Researcher: The target is the ADF-H domain of Drosophila twinfilin: EQLAKVFGKAKNGKFRVIKVSIENEQLSCGATAETKKDWERDYDKLIGPLLEKDVPCYILYRLDAKIPLGYSWLLISWTPDTASIRQKMVYASTKATLKTEFGSAYITEELHATTLDECTLEGYR

The starting antibody Fv, numbered sequentially along each chain, is: VH: QVQLVQSGAEVKKPGSSVKVSCKASGYTVSYGIIHWVRQAPGQGLEWMGEIITYNGKADYNQRFKGRVTITADESTSTAYMELSSLRSEDTAVYYCARLPPLNLIEDFIWGQGTLVTVSS VL: DIVMTQTPLSLSVTPGQPASISCRSSQSLVNEDGNTLLHWYLQKPGQSPQLLIYEVSNRASGVPDRFSGSGSGTDFTLKISRVEAEDVGVYYCMQSFGDQYTFGQGTKLEIK

In silico complex, binder last:
Amino acid sequence: EQLAKVFGKAKNGKFRVIKVSIENEQLSCGATAETKKDWERDYDKLIGPLLEKDVPCYILYRLDAKIPLGYSWLLISWTPDTASIRQKMVYASTKATLKTEFGSAYITEELHATTLDECTLEGYR
Amino acid sequence: QVQLVQSGAEVKKPGSSVKVSCKASGYTVSYGIIHWVRQAPGQGLEWMGEIITYNGKADYNQRFKGRVTITADESTSTAYMELSSLRSEDTAVYYCARLPPLNLIEDFIWGQGTLVTVSS
Amino acid sequence: DIVMTQTPLSLSVTPGQPASISCRSSQSLVNEDGNTLLHWYLQKPGQSPQLLIYEVSNRASGVPDRFSGSGSGTDFTLKISRVEAEDVGVYYCMQSFGDQYTFGQGTKLEIK
Repeated sequence: EQLAKVFGKAKNGKFRVIKVSIENEQLSCGATAETKKDWERDYDKLIGPLLEKDVPCYILYRLDAKIPLGYSWLLISWTPDTASIRQKMVYASTKATLKTEFGSAYITEELHATTLDECTLEGYR
Repeated sequence: QVQLVQSGAEVKKPGSSVKVSCKASGYTVSYGIIHWVRQAPGQGLEWMGEIITYNGKADYNQRFKGRVTITADESTSTAYMELSSLRSEDTAVYYCARLPPLNLIEDFIWGQGTLVTVSS
Repeated sequence: DIVMTQTPLSLSVTPGQPASISCRSSQSLVNEDGNTLLHWYLQKPGQSPQLLIYEVSNRASGVPDRFSGSGSGTDFTLKISRVEAEDVGVYYCMQSFGDQYTFGQGTKLEIK
């Protein structure tokens, strides 16, 4: 529904980042931000503000590299150690569904993060 | 529900320094970007700089080169702006503000402002 | 530095009448993806500034639809279709395209 419209808009090059959460056992768009600079300069200004301490989420982040389908994307699975076991399990089991709904071919990089340091540009590298 | 609460007004002498605090309460502060903007009496808004609170990286308006230092303490959800070598033209209200990424949430809030008066 | 020039600097409007404020930037504010990084703020008397419009034409949450923004490249306009008493204050355009954010000089809106 609304998430599918956001995904479509993102593939057209307007969005830099999409935050996806699980609410009532369904994927939901938690936030978006449009591009400002290139992906490297946008990274630390957008990823951190989207993360909640103790609350898991998914982050879809557009890298500027071209692929046949458009742009390549990074999927970050934010699963902090302090999140409940139930949340960790739900997010682990739902990732495949998210990749299918967004389009697995667009996701060329993945990151599983449990600490903020892993989510920084430096940590990604 | 998110609020930015700044430290109280200060009166300073020329040549001294001032350090204004900005404590955030609510959901999003520890991982955000805090901007500092000042407004001299009867004048417009002037951007001073910003800090990415989770990695401590600050960027400054070149006009203040060497006089402004912006820091953050994520454990207390507090950002600080220190302006040194004060002059009378530094008399202004100093604001901290969150300028959110587009479509994130409704957290484009500003602190209440801190009047800093520089006089002999 | 990107210079932001507002006109007029002062505006006196009869309640119920339209108002229009212009902002011109010294260079284009359009990024490589076609997003235009121009924003409008209102500072009501005795208050901190508040965001009205982001990226040219998008109203911030809670902003009445009588406020609209338009423009492209270097020329931007904020319009109020029917001015109300609560609209008094100083309006600023601001750009976030450059490495350093800059504001226009401000436009003071008063009720006649």

What does the site look like?

Modeller: The heavy chain covers a helical patch around target D44, K45 and L50, with heavy-chain Y31 against target L51 and L116. Light-chain CDR-L1 hydrogen-bonds to target loop residues K14, T35 and K36 and forms a salt bridge with target R62. All structures and binding effects here, however plausible, are computed rather than measured.

Researcher: How does heavy-chain I33T+P100D+E106Q affect the favourability of binding?

Modeller: It is predicted to be unaffected, so the start remains the working design. In CDR-H1, isoleucine rests against target K45, which threonine only grazes. Neither CDR-H3 position holds a steady contact before or after. The pose shifts, trading contacts elsewhere.

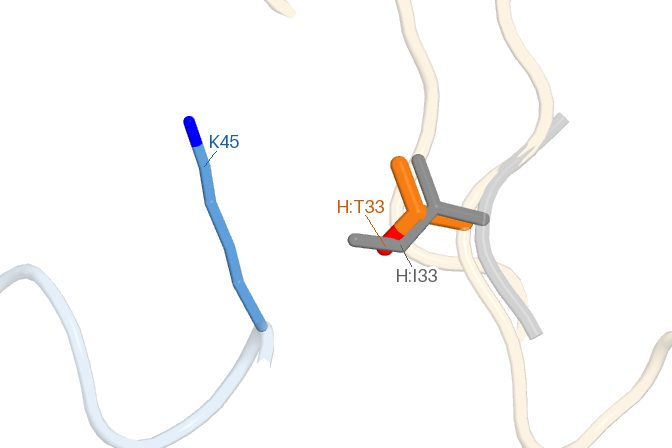
Heavy-chain I33T beside target K45, with the old side chain gray, the new one orange and the target blue. In every panel, a dashed line is a polar contact in that particular model; the text follows the consensus of the predictions, so the two can differ.

Researcher: Is light-chain E32S+F97L+G98S better, worse or the same?

Modeller: About the same in the model, and not kept. Position 32 in CDR-L1 stays unengaged, and 98 in CDR-L3 stays marginal. Position 97 hydrogen-bonds to target K37 through its backbone, which leucine also does.

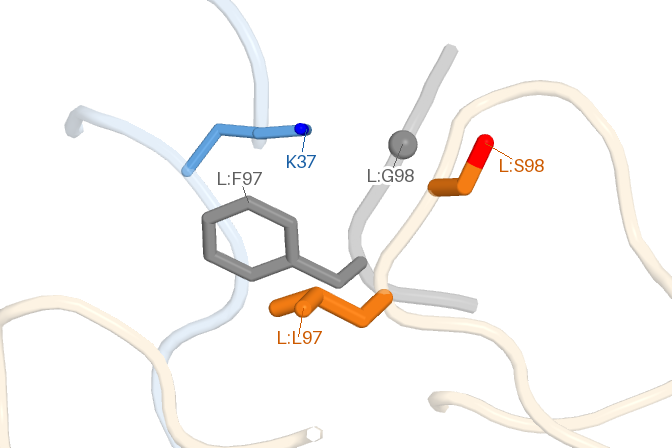
Light-chain F97L+G98S with target K37.

Researcher: Which way does binding move with heavy-chain Y54F + light-chain S96D?

Modeller: Upward, by prediction, and this becomes the working design. In CDR-H2, phenylalanine gives up tyrosine's hydrogen bonds to target D44 but still lies against target D44 and T120. In CDR-L3, aspartate replaces an unengaged serine and forms a salt bridge and a backbone hydrogen bond with target K36. That charge pairing may help, though neither mutation is isolated.

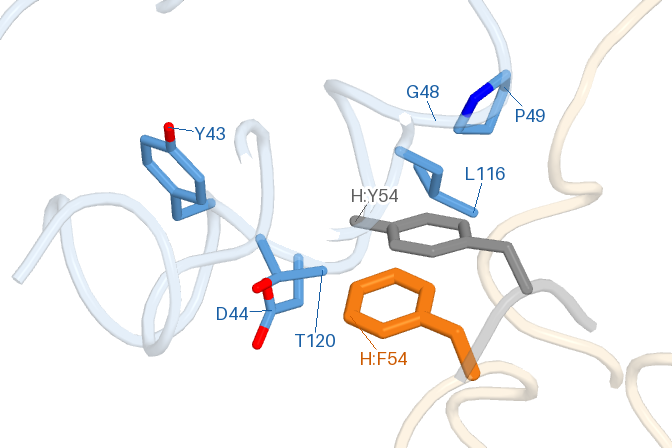
Heavy-chain Y54F among target D44, G48, L116 and T120.

Researcher: Characterise the outcome of heavy-chain T28F + light-chain G34A+Y101Q.

Modeller: Essentially unchanged predicted binding, so it is set aside. Heavy-chain 28 loses its faint CDR-H1 contacts. Light-chain A34 gains a backbone hydrogen bond to target K14, while Q101 in CDR-L3 loses tyrosine's hold on target K36. These may cancel.

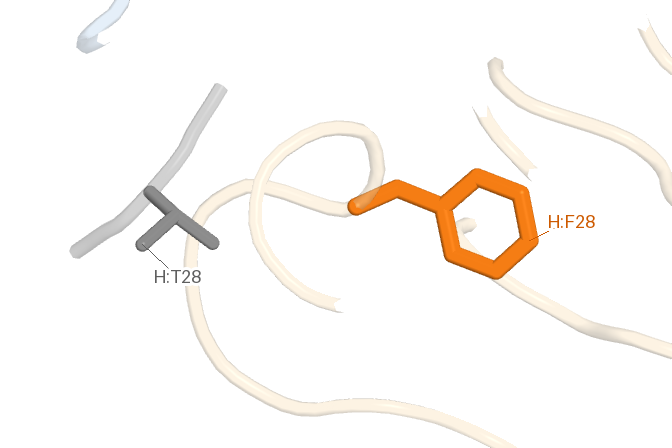
Heavy-chain T28F, with the old binder laid onto the new pose and no target residue close enough to draw.

Researcher: Is the effect of heavy-chain N55K+R98V + light-chain G34Q on affinity positive, negative or null?

Modeller: Positive, as computed, and all three are carried forward. Asparagine in CDR-H2 only brushes target D44, whereas lysine forms a salt bridge with it. Valine in CDR-H3 drops a faint contact with target P49, and light-chain Q34 bonds through its backbone to target K14. The pose also shifts, bringing heavy-chain Y31 against target L51, K53 and W78, so no single change can take the credit.

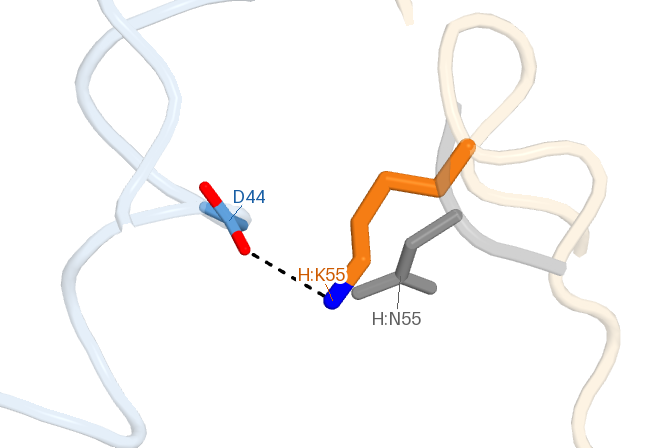
Heavy-chain N55K with target D44.

Researcher: How does heavy-chain I33W look for binding?

Modeller: Very poor: predicted binding deteriorates sharply, and isoleucine stays. Tryptophan still meets target K45 but loses target P49, and light-chain N31 and N35 lose hydrogen bonds across the interface. Since threonine is tolerated here, the large ring probably disturbs how the whole antibody sits.

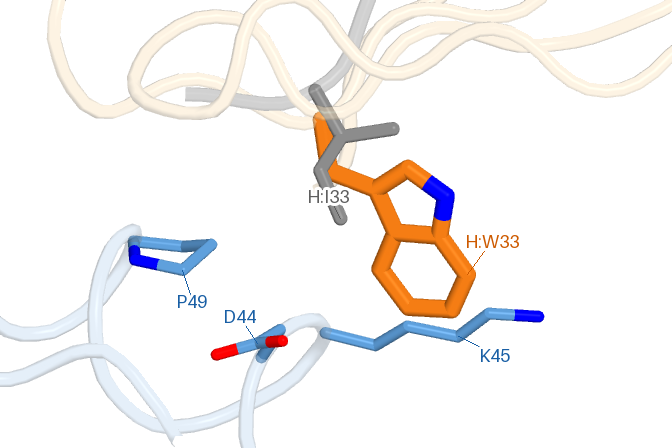
Heavy-chain I33W with target D44, K45 and P49.

Researcher: What does heavy-chain Y31G do to the favourability of binding?

Modeller: It goes down in the model, so the mutant is dropped. This CDR-H1 tyrosine spans target L51, K53, W78 and L116. Glycine merely skims target G48 and P49, presumably leaving that largely hydrophobic patch uncovered.

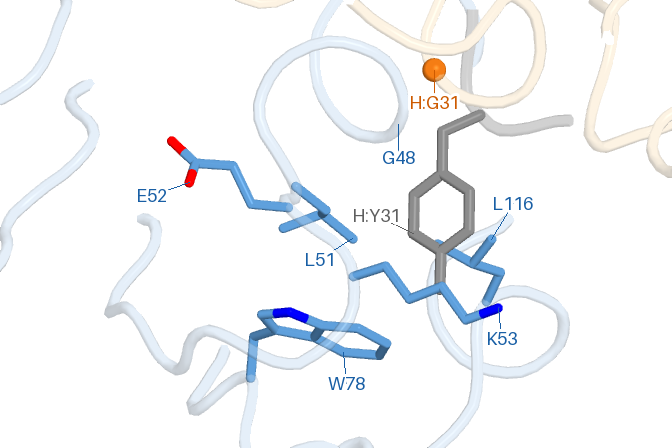
Heavy-chain Y31G with target L51, K53, W78 and L116.

Researcher: Is heavy-chain I52V+K55S + light-chain F97L better than the working design, worse or the same?

Modeller: Slightly worse, by prediction, and not kept. In CDR-H2, valine retains target K45 and adds D44, but serine cannot keep lysine's salt bridge to target D44. Light-chain 97 loses its backbone bond to target K37. Either loss could contribute.

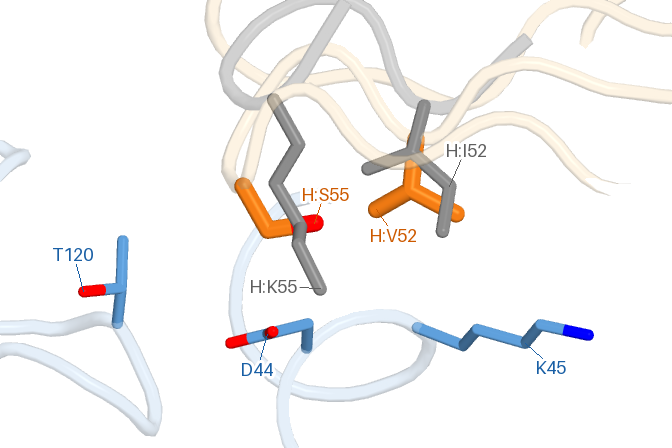
Heavy-chain I52V+K55S with target D44, K45 and T120.

Researcher: Give the direction of any change for heavy-chain F54L.

Modeller: No clear change is predicted, and phenylalanine stays. Leucine keeps contact with target L116 and T120 while losing D44 and G48. A smaller hydrophobic side chain apparently suffices at this CDR-H2 position.

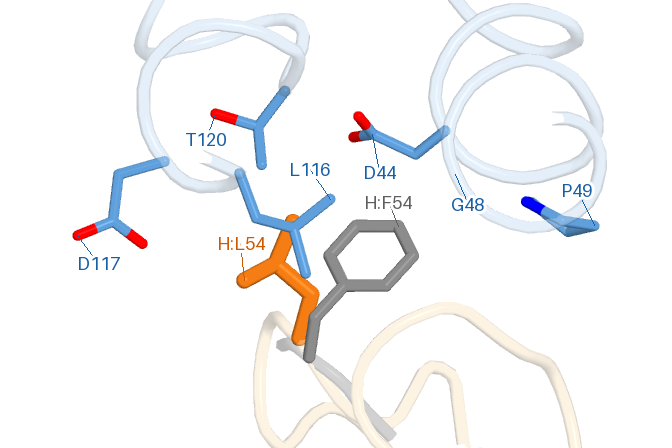
Heavy-chain F54L among target D44, G48, L116 and T120.

Researcher: What is the binding outcome of light-chain D33Q+E55N?

Modeller: Impaired binding is predicted, so neither is kept. Glutamine in CDR-L1 remains against target T35 and R62 but loses the hydrogen bond to the former and the salt bridge to the latter. In CDR-L2, asparagine replaces a like-charge encounter with target E34 by a hydrogen bond. That seems helpful, making D33Q the likelier cause, though it is not isolated.

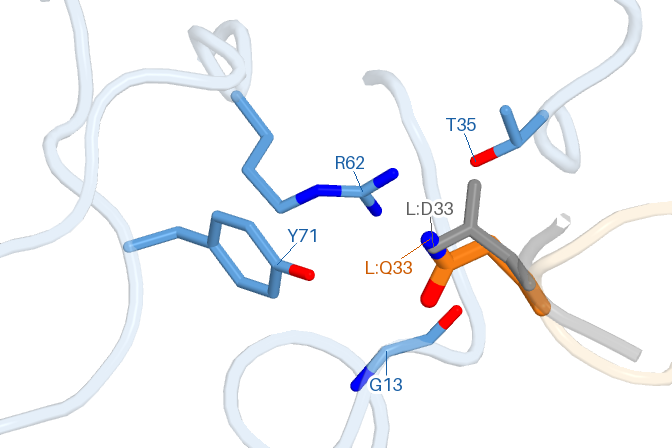
Light-chain D33Q with target G13, T35, R62 and Y71.

Researcher: Is light-chain N35T positive, negative or null for affinity?

Modeller: Negative in the model, and asparagine stays. From CDR-L1 it hydrogen-bonds to the backbones of target K14 and T35 and to the latter's side chain. Threonine only grazes target K14 and E34, and light-chain N31 loses a bond too. The branched side chain probably lacks the amide's reach and geometry.

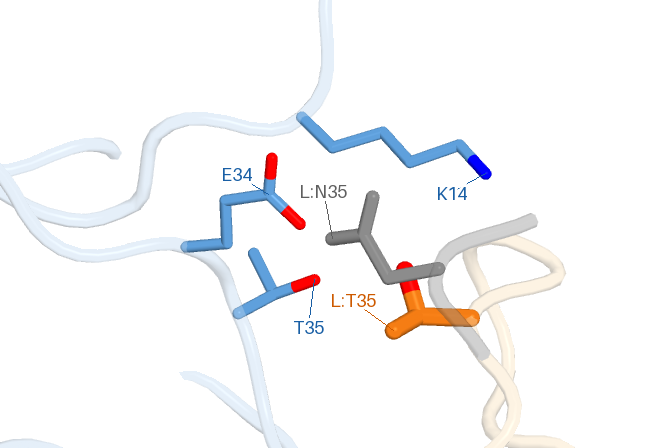
Light-chain N35T with target K14, E34 and T35.

Researcher: How does heavy-chain P101Y look?

Modeller: Unremarkable, with predicted binding unchanged, so proline stays. Both residues lean on target E52 from CDR-H3. Tyrosine adds a hydrogen bond, which may do little more than replace one to water.

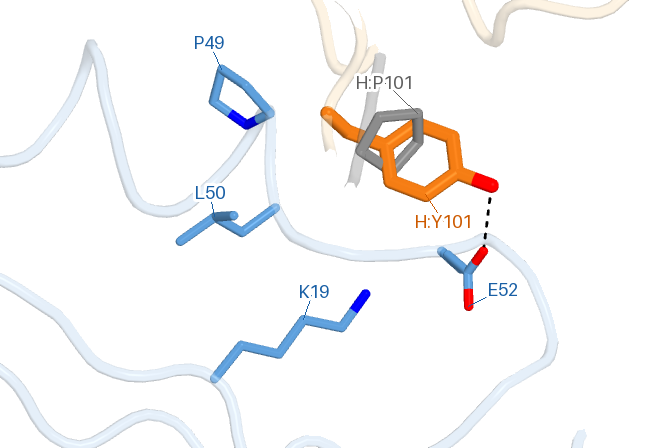
Heavy-chain P101Y with target K19, P49, L50 and E52.

Researcher: How is the favourability of binding affected by heavy-chain Y31Q?

Modeller: It is predicted to fall, and tyrosine stays. Glutamine hydrogen-bonds to the backbones of target L51 and K53 and still reaches L116, but no longer covers target L51 or W78. Together with the glycine mutant, this suggests that the ring's broad surface matters more than added polar bonds.

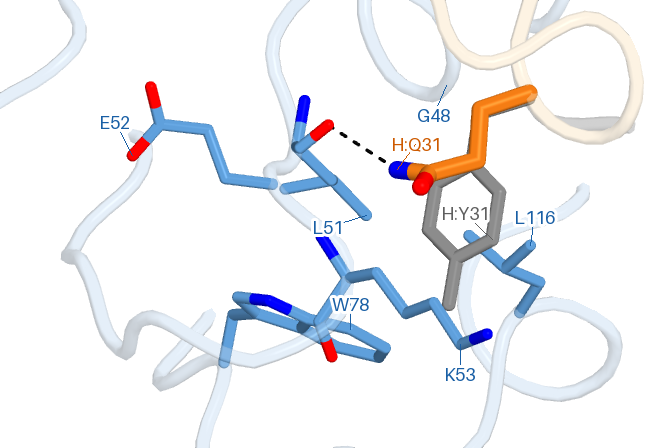
Heavy-chain Y31Q with target L51, K53, W78 and L116.

Researcher: Is heavy-chain K55N+L102V better, worse or the same?

Modeller: Much the same, as computed, and not adopted. Asparagine exchanges the salt bridge to target D44 for a hydrogen bond, while valine in CDR-H3 loses faint contacts with target K19, G30 and A31. A polar partner for target D44 may be enough, even without a charge.

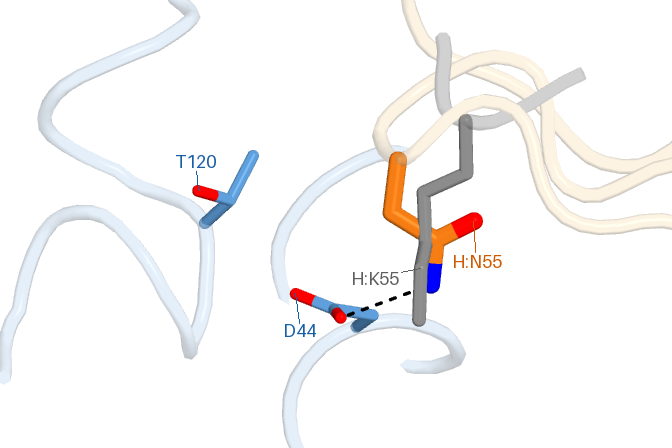
Heavy-chain K55N with target D44 and T120.

Researcher: In which direction does heavy-chain S30T+F108H move binding?

Modeller: Neither way in the model, so the working design stands. Position 30 in CDR-H1 just brushes target L116 with either residue, and 108 in CDR-H3 makes no lasting contact. Both appear peripheral.

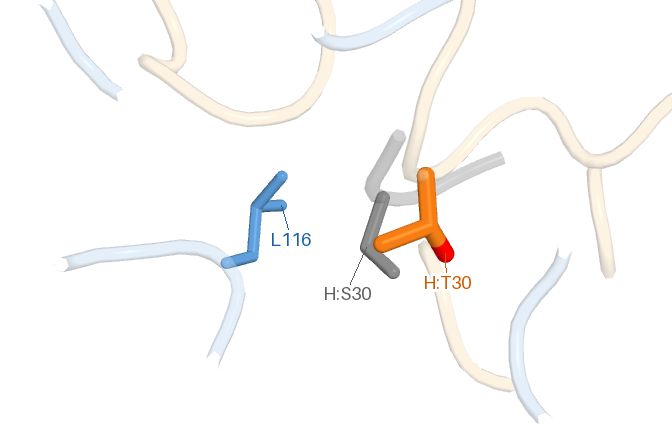
Heavy-chain S30T with target L116.

Researcher: Characterise heavy-chain F54Y + light-chain Q34G+F97L.

Modeller: Impaired predicted binding, so it is discarded. Tyrosine keeps phenylalanine's contacts and adds a hydrogen bond to the backbone of target D44. The light-chain positions keep their backbone bonds to target K14 and K37. Light-chain N35 does lose its bond to target K14, but contacts at the mutated positions do not explain the decline.

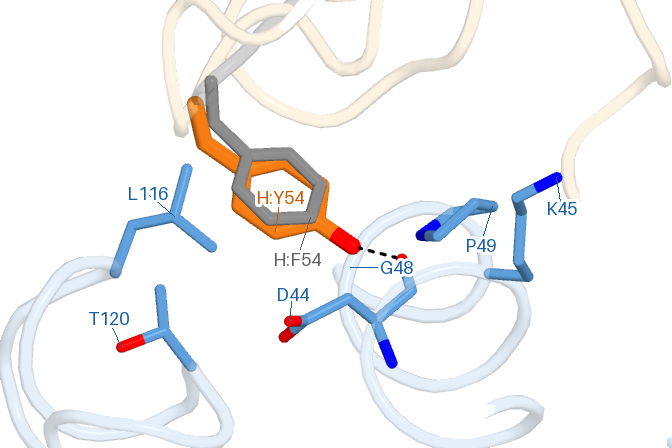
Heavy-chain F54Y among target D44, G48, L116 and T120.

Researcher: Is the effect of heavy-chain T28D+P101D+E106Q positive, negative or null?

Modeller: Null for predicted affinity, and none is kept. Position 28 stays at the fringe near target K53. In CDR-H3, D101 gains a salt bridge to target K19 but sits near the like charge of target E52, while Q106 loses a salt bridge to target K36. The electrostatic changes plausibly balance.

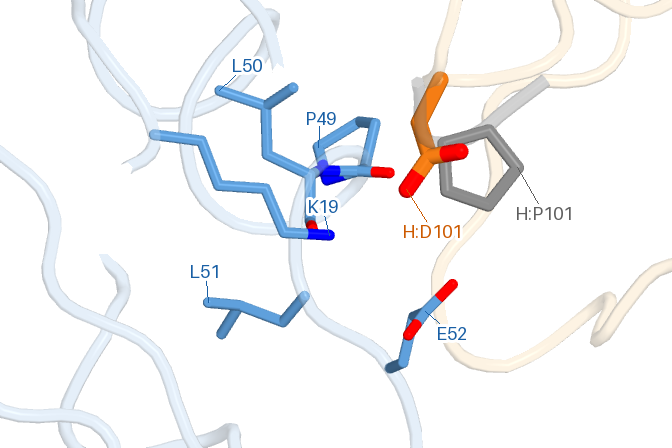
Heavy-chain P101D with target K19, P49, L50 and E52.

Researcher: How does heavy-chain L102T look for binding?

Modeller: Promising: predicted binding improves, and it joins the working design. Like leucine, threonine only skims the target strand at G30 and A31. However, neighbouring heavy-chain P101 gains a backbone hydrogen bond to target K19, so the benefit may come from how CDR-H3 settles. Similarly sized valine brings no gain alongside heavy-chain K55N, hinting that polarity matters.

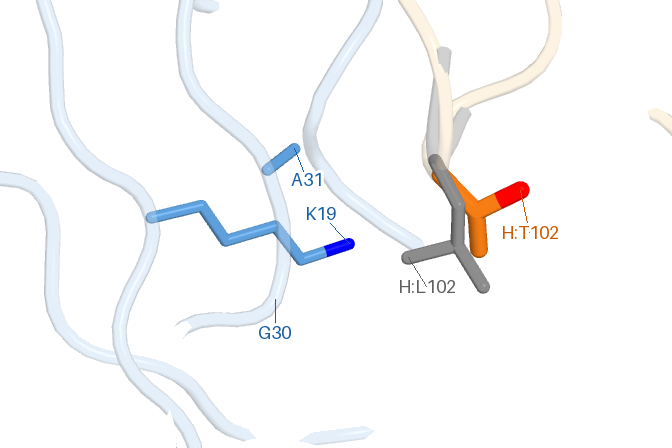
Heavy-chain L102T with target K19, G30 and A31.

Researcher: Which design is best overall?

Modeller: The one carrying heavy-chain Y54F+N55K+R98V+L102T and light-chain G34Q+S96D, predicted to bind far better than the start, with a confidently modelled interface: VH: QVQLVQSGAEVKKPGSSVKVSCKASGYTVSYGIIHWVRQAPGQGLEWMGEIITFKGKADYNQRFKGRVTITADESTSTAYMELSSLRSEDTAVYYCAVLPPTNLIEDFIWGQGTLVTVSS VL: DIVMTQTPLSLSVTPGQPASISCRSSQSLVNEDQNTLLHWYLQKPGQSPQLLIYEVSNRASGVPDRFSGSGSGTDFTLKISRVEAEDVGVYYCMQDFGDQYTFGQGTKLEIK

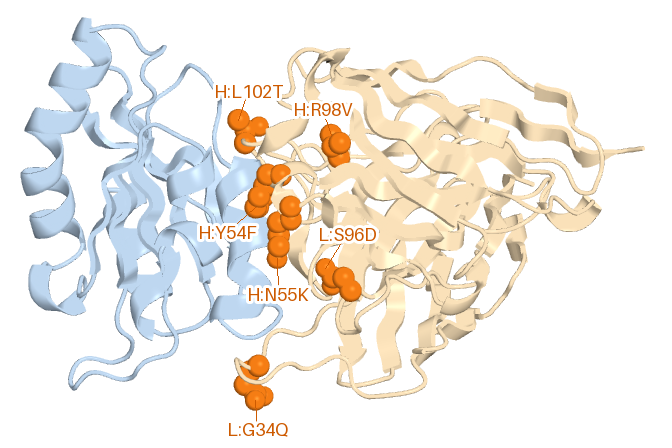
The final complex, with the target pale blue, the binder pale orange and side chains that differ from the start as orange spheres.

Researcher: What does this target want from a binder?

Modeller: The predictions favour a broad aromatic side chain at heavy-chain 31, covering target L51, K53, W78 and L116, and a modest one at heavy-chain 33 beside target K45. Heavy-chain 54 suits phenylalanine or leucine, 55 a salt-bridging or hydrogen-bonding partner for target D44, and 102 threonine.

On the light chain they favour precise polar contacts: N35 bonding to the target's loops, and probably aspartates at 33 and 96 facing target R62 and K36, although those two are judged only from combined mutations.

They argue against tryptophan's bulk at heavy-chain 33, removing the ring at heavy-chain 31, and disrupting the CDR-L1 hydrogen bonds. An extra hydrogen bond or salt bridge, as the heavy-chain 101 mutants show, does not necessarily improve predicted binding.